The target is the bacterial RNA-binding protein KhpA.

Target sequence: MKALLEYIARNLVDTPEAVRIKERSGRFTITYHLSVAPSETGKVIGRNGRVAKAIRDLMGVAAARQKKRVHVDIE

Starting nanobody, numbered sequentially rather than by an antibody scheme: QLQLVESGGGLVQAGGSMRLSCAASGSYSNSVDGWHRQAPGKQRELVAAIVGRFTVYDDSVKGRFTISRDNTKNTVYLQMNSLKVEDTAVYYCARLVLEPDAGLYWGQGTQVTVSS

Every structure and binding outcome here is a prediction from a computed model, and none has been measured.

## Design 1: G103A

Problem: In the binder's CDR3 loop, G103 just grazes A54 on a target helix. What does adding a methyl group with G103A do?

Solution: The mutation is expected to hurt greatly, so the starting design stays. The model no longer settles on a reliable pose, leaving the alanine's contacts unknown. There may be no room for a side chain, or the loop may need a backbone shape that favors glycine.

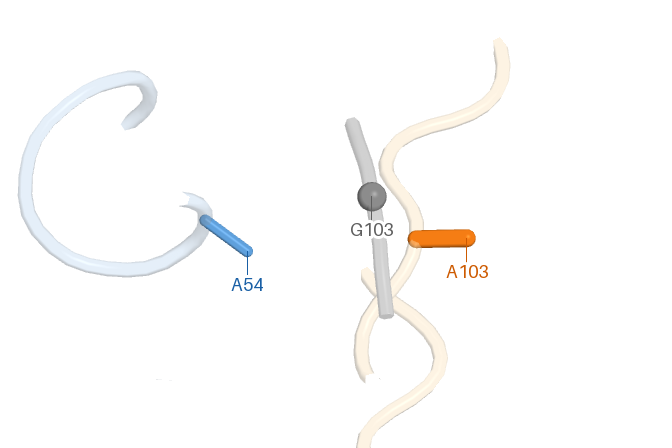
G103A beside target A54, with the old residue in gray, the new one in orange and target residues in blue. Dashes in these pictures mark polar contacts in a single prediction; some don't hold up in repeat predictions, and the text doesn't count them.

## Design 2: D101Y

Problem: Binder D101, also in CDR3, brushes target R50. How does D101Y fare, exchanging a negative charge for an aromatic ring?

Solution: It is predicted to be neutral and is not kept. Tyrosine meets target R50 as lightly as aspartate does, which suggests that neither side chain contributes much from this position.

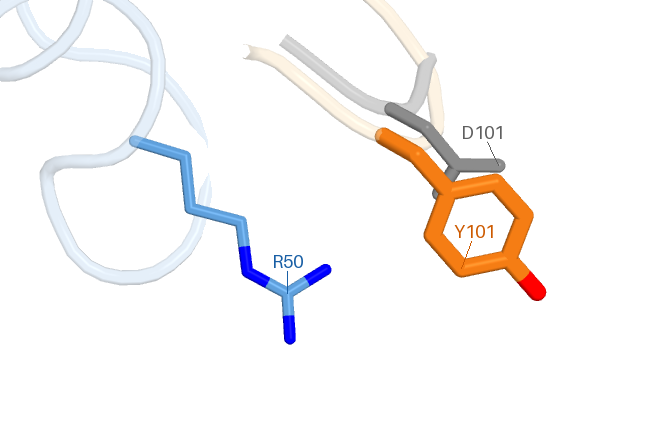
D101Y shown with target R50.

## Design 3: G103R

Problem: Arginine is long, flexible and positively charged. What happens when G103R puts it where the binder's glycine skims target A54?

Solution: This design is predicted to bind far worse than the start, and glycine stays. No dependable pose emerges. Although arginine can bend, the base of its side chain takes up the same space as alanine's, so it probably meets the same obstacle.

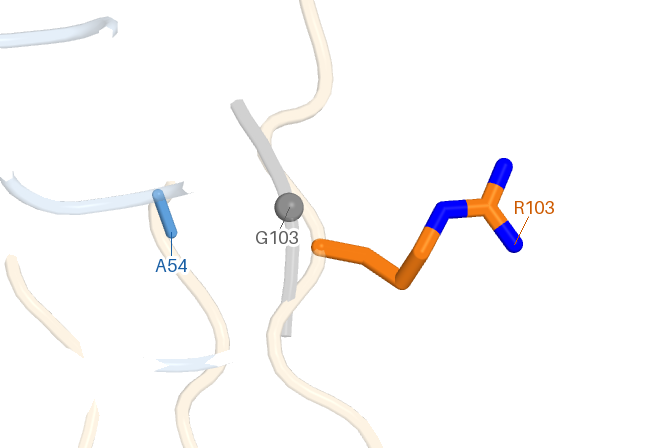
G103R shown with target A54.

## Design 4: N30V

Problem: In CDR1, binder N30 forms a hydrogen bond with target N11. What follows from N30V, a nonpolar replacement of similar size?

Solution: N30V is predicted to be deleterious and is set aside. Its pose is too uncertain to show contacts. Valine's side chain cannot form hydrogen bonds, so the likely cost is a polar contact lost with nothing to replace it.

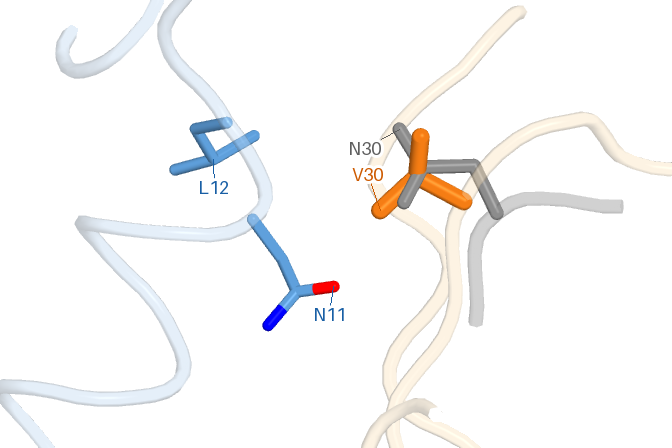
N30V shown with target N11 and L12.

## Design 5: T55P

Problem: Binder T55 in CDR2 makes only glancing contact with target Y7. Does restricting its backbone with T55P change anything?

Solution: Predicted binding stays about the same, and threonine is retained. The proline has no lasting contact with the target, and elsewhere binder E45 stops packing against target R65. Both losses appear tolerable.

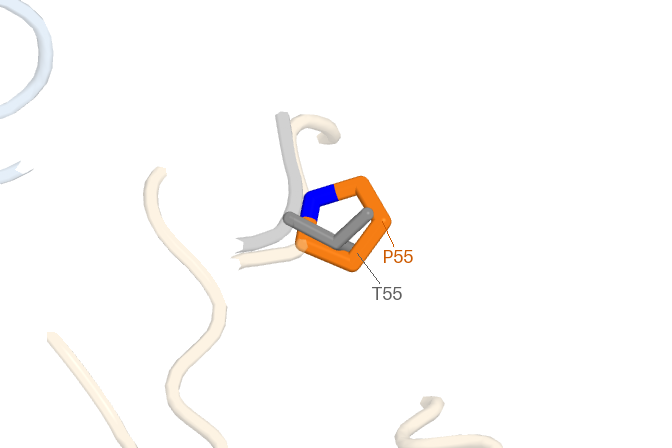
T55P, with no target residue near enough to be drawn.

## Design 6: N30R

Problem: N30R replaces the binder asparagine that hydrogen-bonds to target N11 with a longer, charged residue. How does that compare with the start?

Solution: The mutation is expected to neither help nor hurt, so N30 stays. The new arginine forms a salt bridge with target D14, and binder S31 gains a backbone hydrogen bond to target N11. Meanwhile, packing is lost between binder A102 and target R50, and between binder W106 and target V61. The gains and losses plausibly cancel: unlike valine, arginine offers a substitute polar contact.

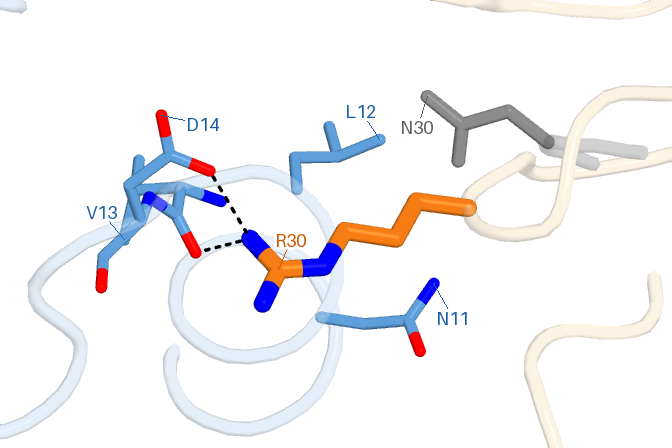
N30R shown with target N11, L12, V13 and D14.

## Design 7: G103Y

Problem: An aromatic ring offers a broad surface for packing. What does G103Y make of the binder glycine's faint contact with target A54?

Solution: Predicted binding is much worse, and the start remains the best design so far. The model cannot place this binder with confidence. A small, a charged and an aromatic replacement all fare alike, suggesting that the absence of a side chain is what matters.

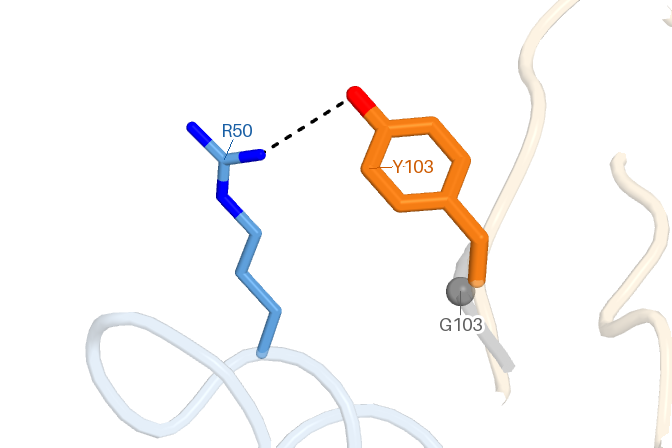
G103Y shown with target R50, with the old binder laid onto the new pose.

## Design 8: F54N

Problem: Binder F54 in CDR2 rests against target Y7. What is the effect of F54N, which swaps the ring for a small polar amide?

Solution: F54N is predicted to be beneficial and gives the new best design so far. Asparagine still lies against target Y7, so the contacts alone do not explain the gain. Perhaps a smaller polar residue suits the CDR2 loop better while preserving the packing.

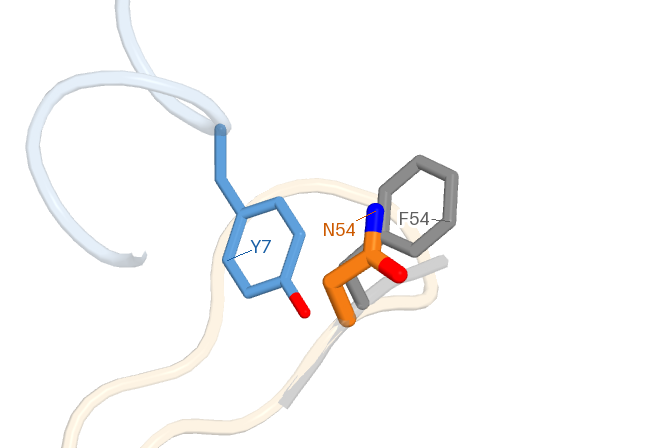
F54N shown with target Y7.

## Design 9: S31K

Problem: With F54N in place, binder S31 in CDR1 has no consistent contact with the target. Does the longer reach of S31K matter?

Solution: The prediction is neutral, and the mutation is not carried forward. Lysine just reaches target N11, apparently too lightly to make a difference.

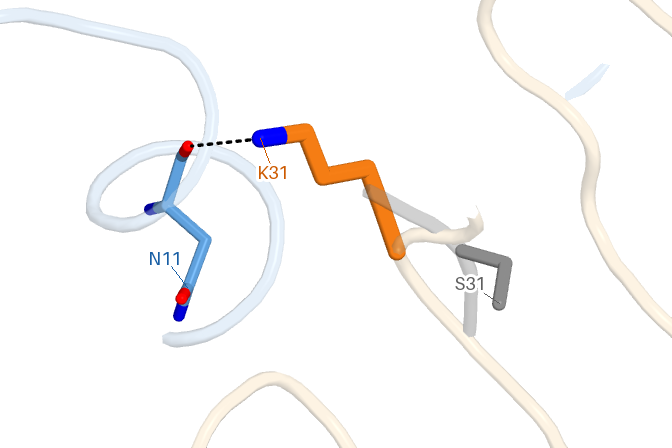
S31K shown with target N11.

## Design 10: P100D

Problem: Binder P100 in CDR3 makes no sustained contact with the target. How does the F54N design respond when P100D frees the backbone and adds a negative charge?

Solution: It is predicted to bind better, making F54N/P100D the best design so far. The aspartate lightly contacts target R47 and R50, and binder L98 now also packs against target I55. Attraction to the arginines may contribute, although no salt bridge appears. Removing the proline may also let the loop seat L98 more fully.

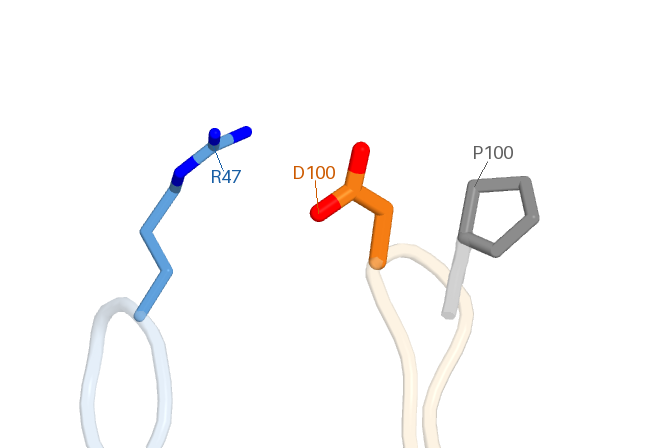
P100D shown with target R47.

## Design 11: S31Y

Problem: Binder S31 still has no regular partner on the target. What does a large aromatic residue, introduced by S31Y, do there?

Solution: S31Y is expected to help, and S31Y/F54N/P100D becomes the best design so far. Tyrosine makes no steady contact with the target either, so the contacts leave this result unexplained. Its ring might support the binder's own loops in a way that serine and lysine do not, but that is conjecture.

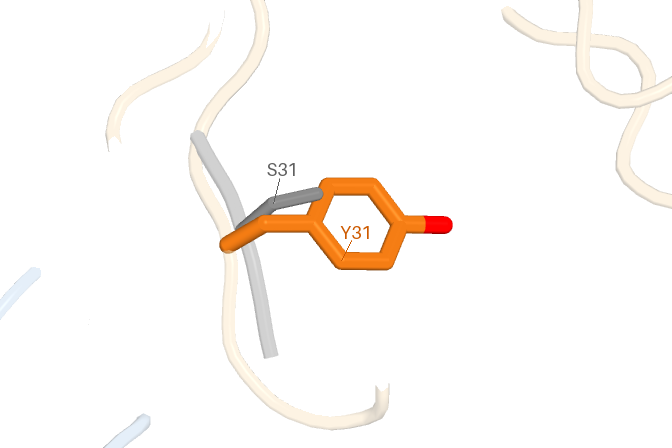
S31Y, with no target residue close enough to appear.

## Design 12: G103T

Problem: Binder G103 still grazes target A54, now in a loop that carries P100D. How does G103T, which adds a small branched polar side chain, fare in this setting?

Solution: It is predicted to be strongly deleterious and is dropped. Once more there is no trustworthy pose. Whether the constraint is space or backbone shape, it seems to persist in the altered loop.

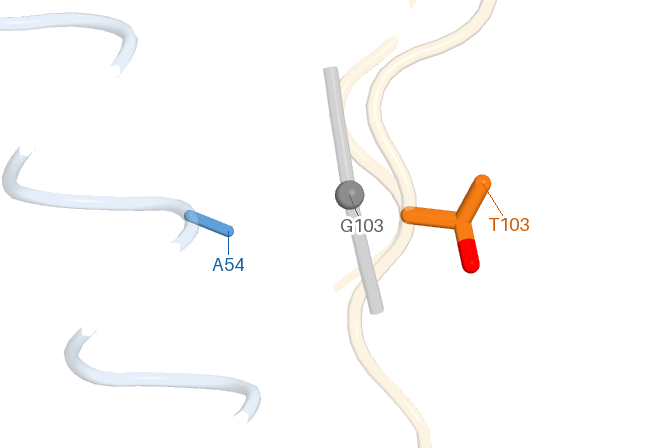
G103T shown with target A54.

## Design 13: L98N

Problem: Binder L98 in CDR3 nestles against target L12, V51 and I55. What happens with L98N, which keeps a similar branched shape but makes it polar?

Solution: The design is predicted to bind far worse, so leucine stays. The pose is uncertain, and no new contacts can be assigned. The leucine's partners are all hydrophobic, and an amide among them would probably give up its hydrogen bonds to water without finding replacements.

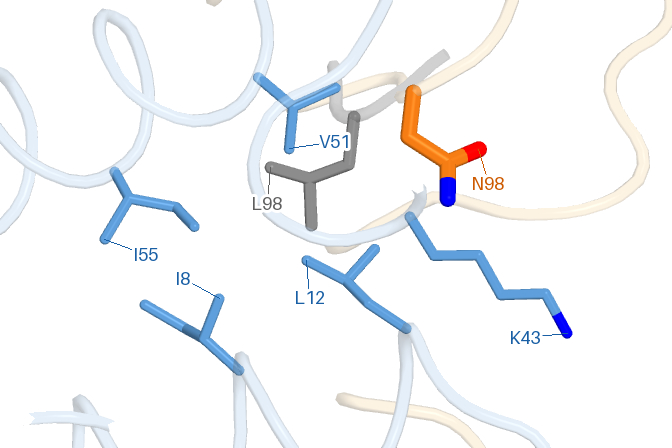
L98N shown with target I8, L12, K43, V51 and I55.

## Design 14: L98V

Problem: L98V keeps the binder's side chain hydrophobic but shortens it. How does that suit the patch of target L12, V51 and I55 that leucine covers?

Solution: It is expected to hurt a great deal, and L98 is again retained. Valine still meets target L12 and V51 but no longer reaches I55. Binder L96 picks up packing against target I8 and I55, evidently without making up the loss. Together with L98N, this suggests that the site needs leucine's reach as well as its nonpolar character.

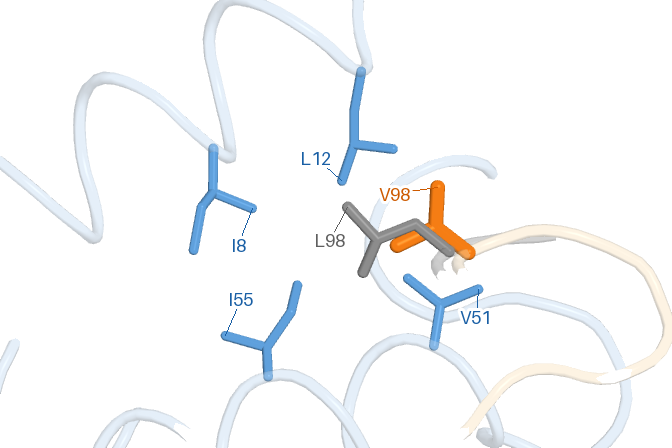
L98V shown with target I8, L12, V51 and I55.

## Design 15: N54P

Problem: Binder N54 lies against target Y7, as the original phenylalanine does. Where does N54P rank against the best design so far?

Solution: Its predicted binding is worse, so asparagine remains. Proline also packs against target Y7, meaning that this contact does not distinguish the residues tried here. Backbone geometry might: asparagine readily adopts turn conformations that are less favorable for phenylalanine and closed to proline.

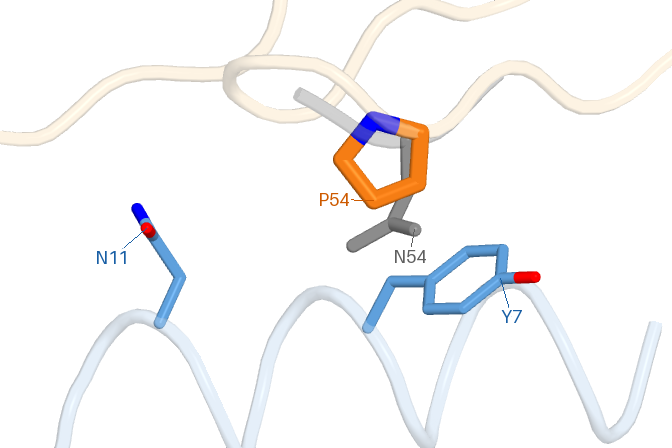
N54P shown with target Y7 and N11.

## Design 16: V51L

Problem: Binder V51 in CDR2 sits against target Y7, I8 and N11. What does the extra carbon of V51L bring?

Solution: V51L is predicted to be deleterious, and valine is kept. Leucine holds on to target Y7 and N11 but loses I8. Binder L98 trades its packing against target I55 for I8, while binder N30 regains a hydrogen bond to target N11. The larger residue probably shifts the hydrophobic fit, at a cost that the hydrogen bond does not repay.

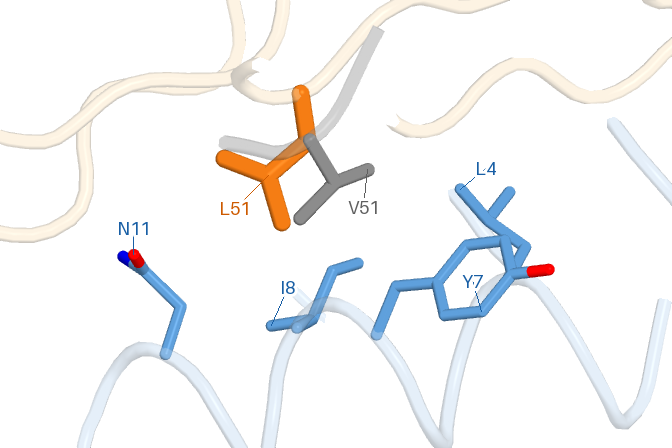
V51L shown with target L4, Y7, I8 and N11.

## The best design and what KhpA wants

The highest-ranked design is S31Y/F54N/P100D, which is predicted to bind far better than the start and has a confidently modeled interface.

Its sequence: QLQLVESGGGLVQAGGSMRLSCAASGSYSNYVDGWHRQAPGKQRELVAAIVGRNTVYDDSVKGRFTISRDNTKNTVYLQMNSLKVEDTAVYYCARLVLEDDAGLYWGQGTQVTVSS

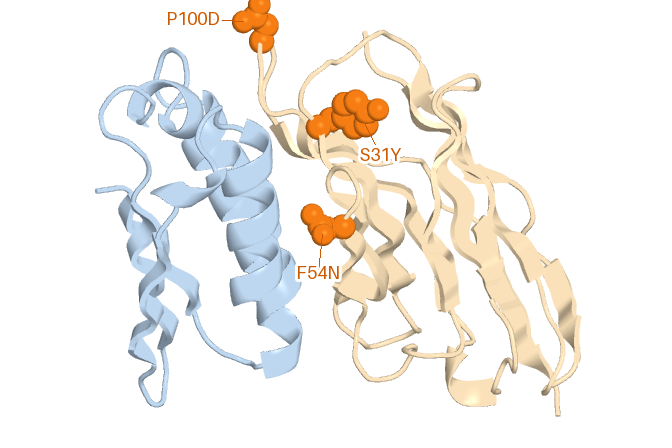
The whole final complex, with the target in pale blue, the binder in pale orange and the side chains that differ from the start as orange spheres.

The predictions favor a binder that covers KhpA's helices with closely fitted hydrophobic side chains. In CDR3, L98 meets target L12, V51 and I55, L96 meets target A54 and L58, and L104 meets target D57 and L58. Binder A102 packs against target R50 and V51 and makes a backbone hydrogen bond to that arginine. In CDR2, V51 covers target Y7, I8 and N11, while V56 covers target L4 and Y7. From CDR1, V32 reaches target I8.

The framework also takes part, though no mutation tests it. Binder H36 and W106 lie against target V61, binder L46 meets target A62, and binder E45 and D58 form salt bridges with target R65.

Around this core, the predictions favor asparagine at binder position 54, aspartate at 100 near the target's arginines, and tyrosine at 31 for reasons the contacts do not reveal. Binder positions 55 and 101 each tolerate the one replacement tried, and position 30 does better with a polar residue than with valine. The predictions weigh against proline at binder position 54 and against enlarging binder V51 to leucine. Above all, they favor keeping glycine at 103 and leucine at 98, where both the shorter and the polar replacement are expected to hurt greatly.